The target is a lipocalin-like domain-containing protein from Hyphomonadaceae: MSGQKDMSGLWSGEFRYDANGECVNFTAMLTEIDGKLCGTTLEPVTFGPLLGYEPEYDATVRGDRCGQHVLLSKRYTPDTGIIQPDLIYCGAVDASFTRFTGRWSFSEDARISGTFTLSRVSTRTGASLAVQLAAGA

The starting design is a 93-residue helical minibinder: MSEEEREIKELIRLLKLLVEIQKRRLRYFAKNGEEEERKAELRISRAFLRVIRELVEEFSEEEREEFEEELEELEEQIDELEELIEELEEEEQ

Backbone model:
Amino acid sequence: MSGQKDMSGLWSGEFRYDANGECVNFTAMLTEIDGKLCGTTLEPVTFGPLLGYEPEYDATVRGDRCGQHVLLSKRYTPDTGIIQPDLIYCGAVDASFTRFTGRWSFSEDARISGTFTLSRVSTRTGASLAVQLAAGA
Amino acid sequence: MSEEEREIKELIRLLKLLVEIQKRRLRYFAKNGEEEERKAELRISRAFLRVIRELVEEFSEEEREEFEEELEELEEQIDELEELIEELEEEEQ
Repeated sequence: MSGQKDMSGLWSGEFRYDANGECVNFTAMLTEIDGKLCGTTLEPVTFGPLLGYEPEYDATVRGDRCGQHVLLSKRYTPDTGIIQPDLIYCGAVDASFTRFTGRWSFSEDARISGTFTLSRVSTRTGASLAVQLAAGA
Repeated sequence: MSEEEREIKELIRLLKLLVEIQKRRLRYFAKNGEEEERKAELRISRAFLRVIRELVEEFSEEEREEFEEELEELEEQIDELEELIEELEEEEQ
């Protein structure tokens, strides 16, 4: 670890649906400035109108960190054709800023929900781990 | 091609996509943003660039060269936004 002091960086991991246990890899590029978070997520197309046509959906995230508590709002970009409420990602980052875990839910229907785990992509251990997580395997 | 080489090429593809998305944000706020939005985007884009540069530090020279044009274009757009902000501030005087 290189002495990380905020969440700025590339993160990779997965989210999981409570209802059926389906697990989807995703990547988040985050920037943090004075506790304000913004960024982009990328995930394989596993649903919706681009299924079979495009490899990834992108989404915008915005939110805040206070201490170890993190709240992000995620919205798929309009070009995806996805029409749904924002997703809320609520969780905690560890003290070394290497692991960010929590729960996600739809903003207007918290019964559609699940979990997520993201780990900071490190160049120290080599590209194989980071690329494997980003490839959606 | 080895598995490691394939994995690195996938990371480069992913980073190129993220850079392209960031360039779209810059163009959007340069054209459509209010003063504070432009300033915020300048700060965000500089932080983004710093993250990318740290990630590619361990890449080979060939791997970095494959990506360098994308980074140079991003840097140009960041500089253009900064110049725009400065010009608008001077016009208020």

The binder lays two helices across the target's strands. On the first, Leu14, Leu17 and Leu18 gather around target Leu42, and Arg13 forms a salt bridge with target Glu56. On the second, Phe48, Val51 and Ile52 meet target Met29, while Leu55 reaches target Leu10 and Thr123.

All structures and binding changes here are computed by a model, not measured. Each variant mutates the working design, the best binder so far, and is compared with it.

## Variant 1

What does L14K do on the first helix?

Result: The variant is predicted to bind better and becomes the working design. Leu14 rested against target Thr27 and Leu42. Lysine keeps the Leu42 contact and hydrogen-bonds to Thr27, so its carbon chain and polar tip probably suit this mixed surface.

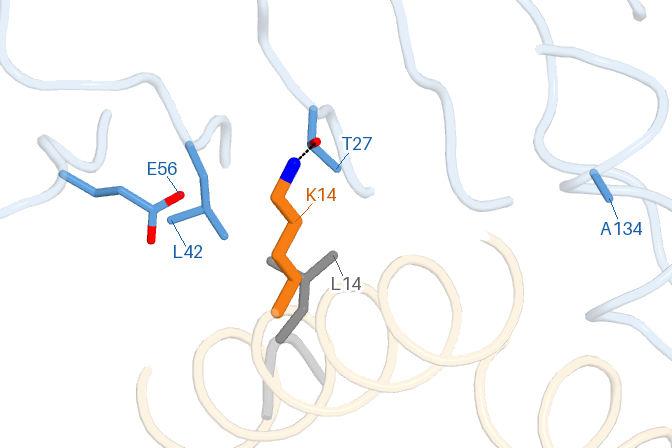
L14K near target Thr27, Leu42 and Glu56, with the old side chain gray, the new one orange and target residues blue. The close-ups each come from a single predicted structure, whose polar contacts are dashed; some don't hold up in repeat predictions, and the text doesn't count them.

## Variant 2

How do R13E, R24I, V51E and E58G fare together?

Result: Binding is far less likely, by the model, which cannot place the binder with confidence. Glu13 would face like-charged target Glu56, and Glu51 would put a charge where valine lay against target Ser8, Gly9 and Met29. Either could hurt, but neither is isolated.

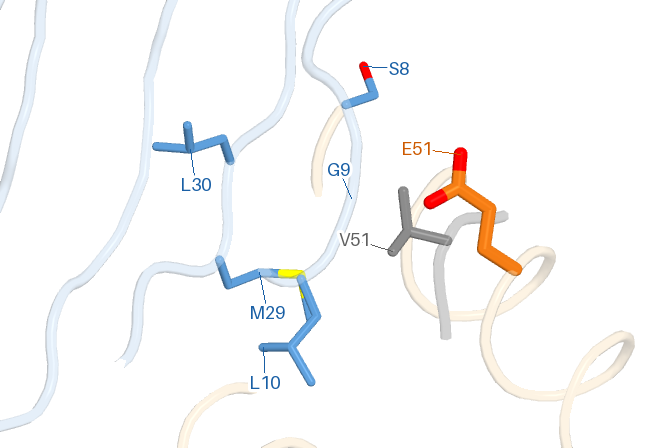
V51E laid onto the earlier pose, near target Ser8, Gly9 and Met29.

## Variant 3

What follows from F48H on the second helix?

Result: This variant is predicted to bind much worse. Histidine still touches target Met29 and adds a hydrogen bond to target Thr31, while binder Val51 loses target Ser8. The new bond apparently cannot make up for a smaller, more polar ring beside methionine.

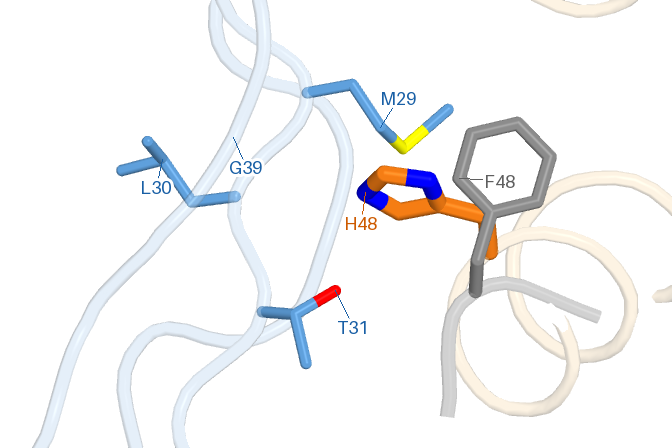
F48H beside target Met29 and Thr31.

## Variant 4

What happens with K14L, L15Y, A47N and E58R?

Result: The model makes binding much less likely. Asn47 and Arg58 gain hydrogen bonds, to target Thr31 and the backbone of target Thr123 respectively, but the pose shifts. Position 14 loses its bond to target Thr27, Arg13 loses its salt bridge, and Leu18 leaves target Met29 and Thr40. No single mutation can be blamed.

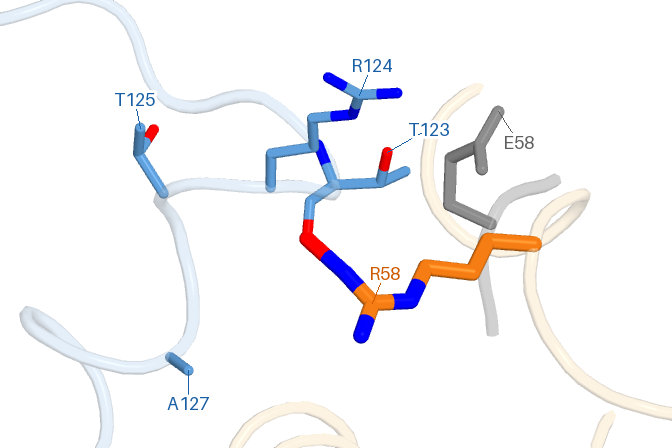
E58R near target Thr123 and Arg124.

## Variant 5

What is the effect of L11Q with E58I?

Result: The pair is predicted to bind far worse. Leu11 only grazed target Leu10 and Leu129, and glutamine grazes target Val121 instead. Ile58 keeps target Thr123 but loses Arg124. These small contact changes do not explain so large a drop.

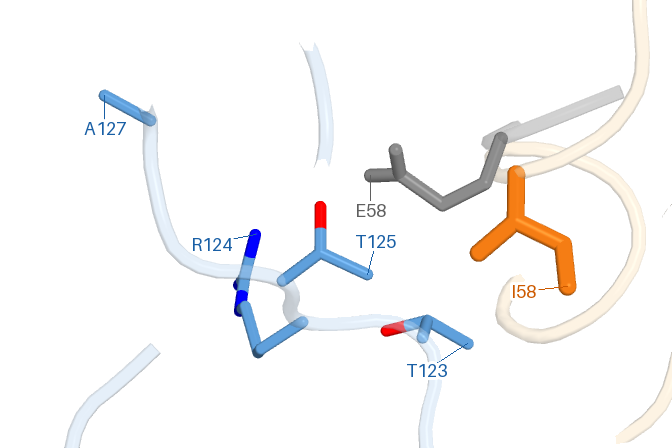
E58I near target Thr123 and Arg124.

## Variant 6

Where do E4N, R13E, S60A and E63T lead?

Result: They leave the binder less likely to bind, by the model. Asn4 only brushes the target, and positions 60 and 63 stay clear of it. Glu13 gives up the salt bridge to target Glu56, which binder Lys14 takes over while losing target Thr27. The charge reversal is a plausible cause, though untested alone.

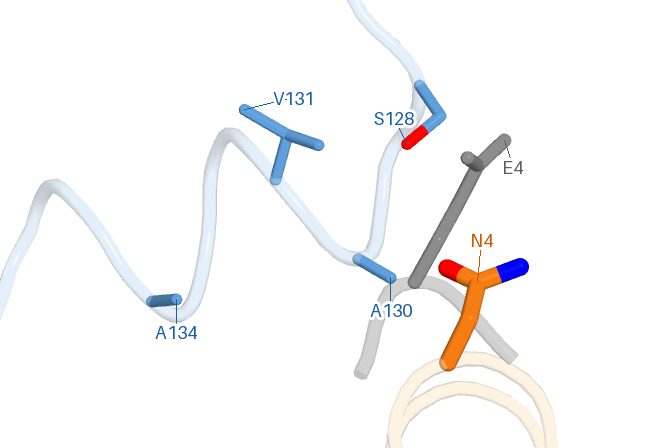
E4N near target Ser128 and Ala130.

## Variant 7

How does the design respond to E7L and L15A?

Result: It is predicted to bind much worse. Both original residues touched the target only lightly, and neither replacement holds a contact. The pose shifts, taking binder Ile52 off target Met29 and Leu55 off target Leu10. Leu15 may help support the helices, but the contacts leave the cause open.

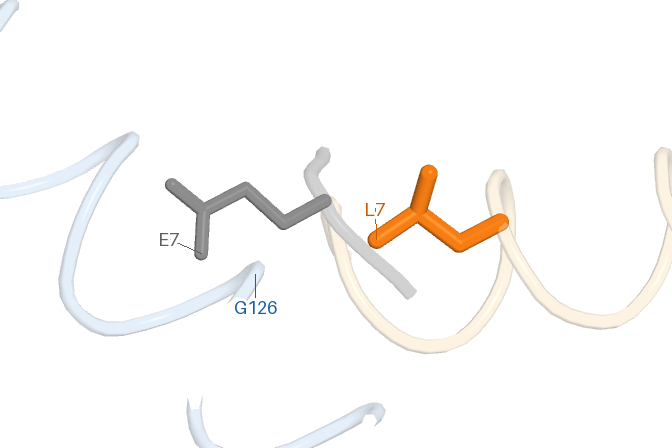
E7L near target Gly126, with the old binder laid onto the new pose.

## Variant 8

What do K14R, I21F, F48Y and I52T do in combination?

Result: By the model, this variant is far less likely to bind. Arg14 keeps the bond to target Thr27, Phe21 reaches target Leu42 and Glu56, and Tyr48 hydrogen-bonds to target Thr40. However, Thr52 loses target Met29, and the shifted pose pulls Leu18 off it too. The added bulk may disturb the fit.

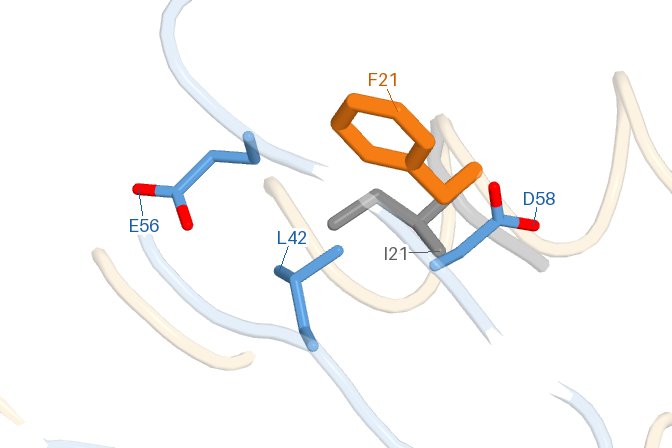
I21F near target Leu42, Glu56 and Asp58, with the old binder laid onto the new pose.

## Variant 9

What comes of pairing L11I with K14L?

Result: The variant is predicted to bind worse. Ile11 settles against target Leu129, but Leu14 only skims target Thr27 and Leu42. Since L14K helped by itself, losing lysine's hydrogen bond is the likelier cause.

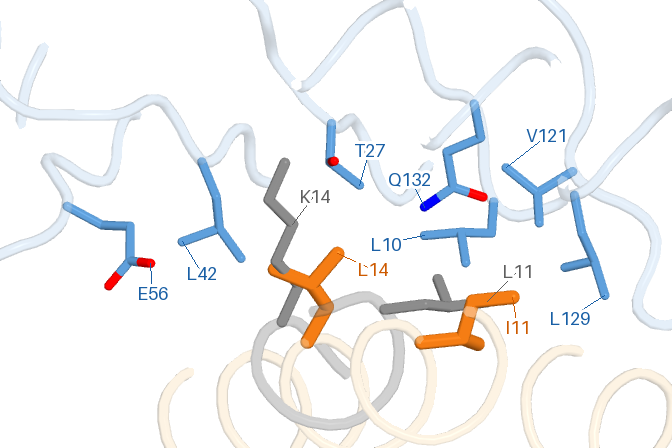
K14L and L11I near target Thr27, Leu42 and Leu129.

## Variant 10

What does I21A change?

Result: Binding becomes much less likely in the model. Ile21 spanned target Thr40 and Asp58, whereas alanine reaches only Thr40. Binder Arg24 gains a salt bridge to target Asp58, but this seems a poor substitute for isoleucine's packing.

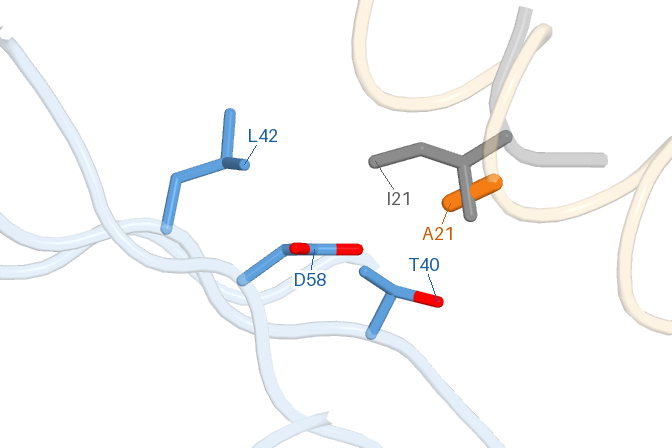
I21A beside target Thr40, Leu42 and Asp58.

## Variant 11

How do E4H and L11Y perform?

Result: Together they are predicted to bind worse. Position 4 has no lasting contact before or after, and Tyr11 lies against target Leu10 and Thr123 where leucine made only glancing contact. The extra contact offers no explanation for the decline.

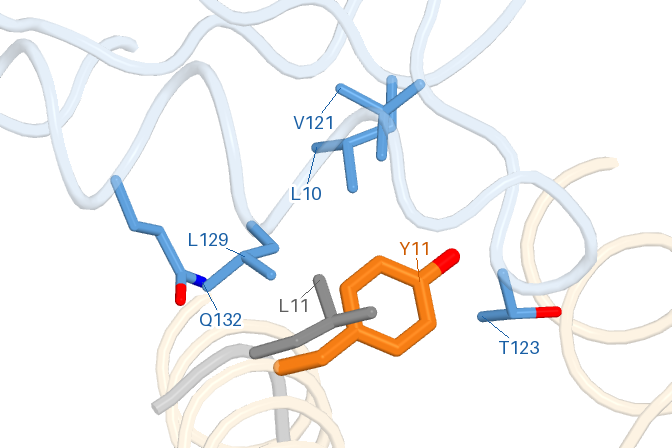
L11Y near target Leu10, Thr123 and Leu129.

## Variant 12

What happens with R43E and E58G on the second helix?

Result: The variant is more likely to bind, by the model, and both mutations enter the working design. Glu43 loses arginine's salt bridge to target Asp34 and only brushes Ile33. Gly58 gives up packing against target Thr123 and Arg124. These losses do not explain the gain, although glycine might let the helix end settle differently.

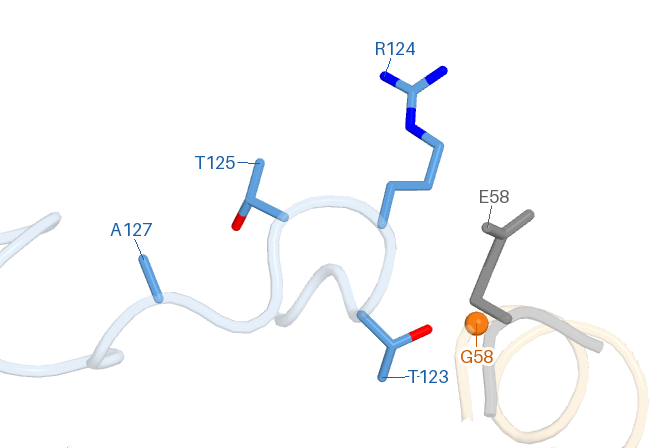
E58G near target Thr123 and Arg124.

## Variant 13

What do L11E and L55A do to the interface?

Result: The binder is predicted to bind far worse. Leu55 lay against target Leu10, with a backbone hydrogen bond to Thr123, and Leu11 grazed the same patch. Neither replacement keeps contact, and Lys14 loses its bond to target Thr27. Stripping nonpolar cover from this patch is the probable cost.

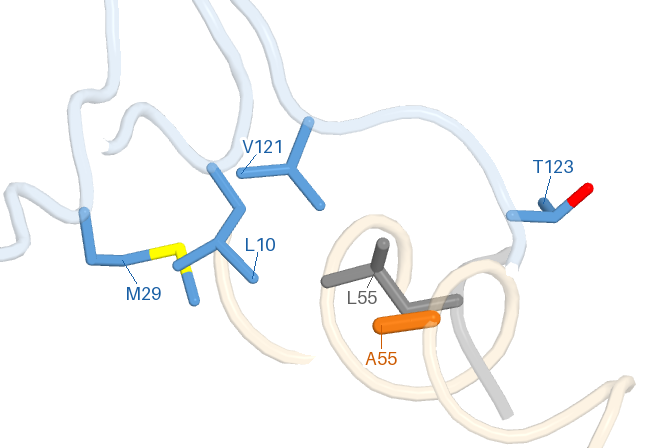
L55A near target Leu10 and Thr123.

## Variant 14

How do R13H, K14V, R25Q and F59L compare?

Result: The variant is predicted to bind about as well, and the working design stays. His13 hydrogen-bonds to target Glu56 in place of the salt bridge, while Gln25 remains peripheral and Leu59 keeps target Thr123. Val14 trades target Thr27 and Leu42 for Val131 and Leu133, and binder Glu10 also engages that segment. Gains and losses may cancel.

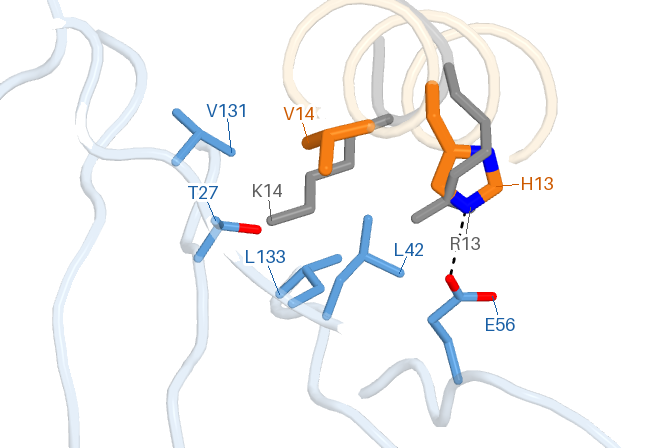
K14V and R13H near target Thr27, Glu56, Val131 and Leu133.

## Variant 15

What is the outcome of V51F?

Result: The model rates binding far less likely. Valine fitted against target Ser8, Gly9 and Met29, but phenylalanine scarcely touches Gly9. Binder Ala47 and Leu55 lose contacts too, suggesting that the ring is too large for this close approach.

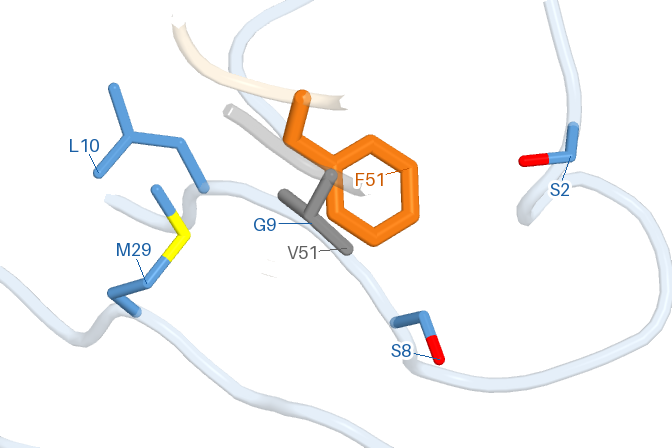
V51F near target Ser8, Gly9 and Met29.

## Variant 16

What follows from L17K, L18F, E43R and A47V?

Result: This variant is predicted to bind better and becomes the working design. Phe18 keeps leucine's contacts with target Met29, Thr40 and Leu42 and extends to Leu10, Thr27 and Ala28. Lys17 still rests on target Leu42. The restored Arg43 packs against target Ile33, as does Val47, which also keeps Thr31. Fuller packing probably helps, though no mutation earns the credit alone.

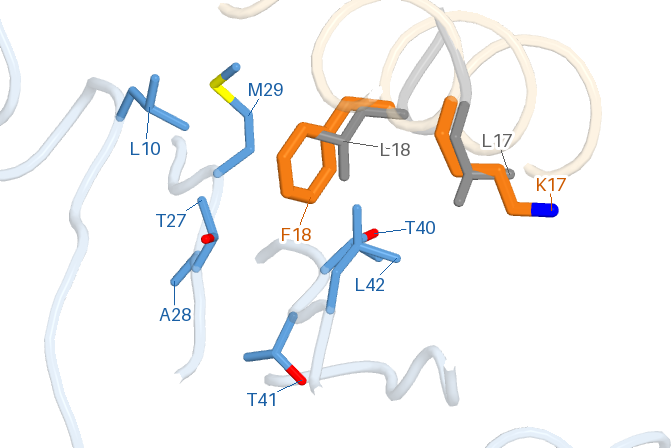
L18F and L17K near target Leu10, Thr27, Met29, Thr40 and Leu42.

## What the predictions favor

The best design overall is variant 16: MSEEEREIKELIRKLKKFVEIQKRRLRYFAKNGEEEERKAELRISRVFLRVIRELVEGFSEEEREEFEEELEELEEQIDELEELIEELEEEEQ

It carries L14K, L17K, L18F, A47V and E58G. It is predicted to bind far better than the start, with a confidently modelled interface.

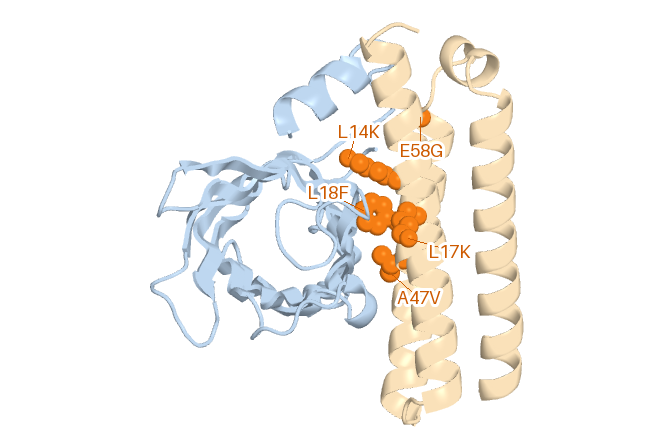
The final complex, with the target pale blue, the binder pale orange and side chains that differ from the start as orange spheres.

The predictions favor a well-fitted nonpolar core over target Leu10, Met29, Thr40 and Leu42. In the binder, that means phenylalanine at 48, isoleucine at 21 and a compact valine at 51. Phe18, Val47, Leu11 and Leu55 also belong to the best interface, though their support comes from combined mutations.

At the rim, the model favors Lys14 reaching target Thr27, although a variant with valine there and other contacts holds level. Position 13 seems to suit a hydrogen-bond donor facing target Glu56, such as arginine or histidine.

The changes to avoid, by these predictions, are shrinking Ile21, putting histidine at 48 or a large ring at 51, and probably placing an acid at 13 or stripping the leucines at 11 and 55. Extra hydrogen bonds do not appear to make up for disturbed packing.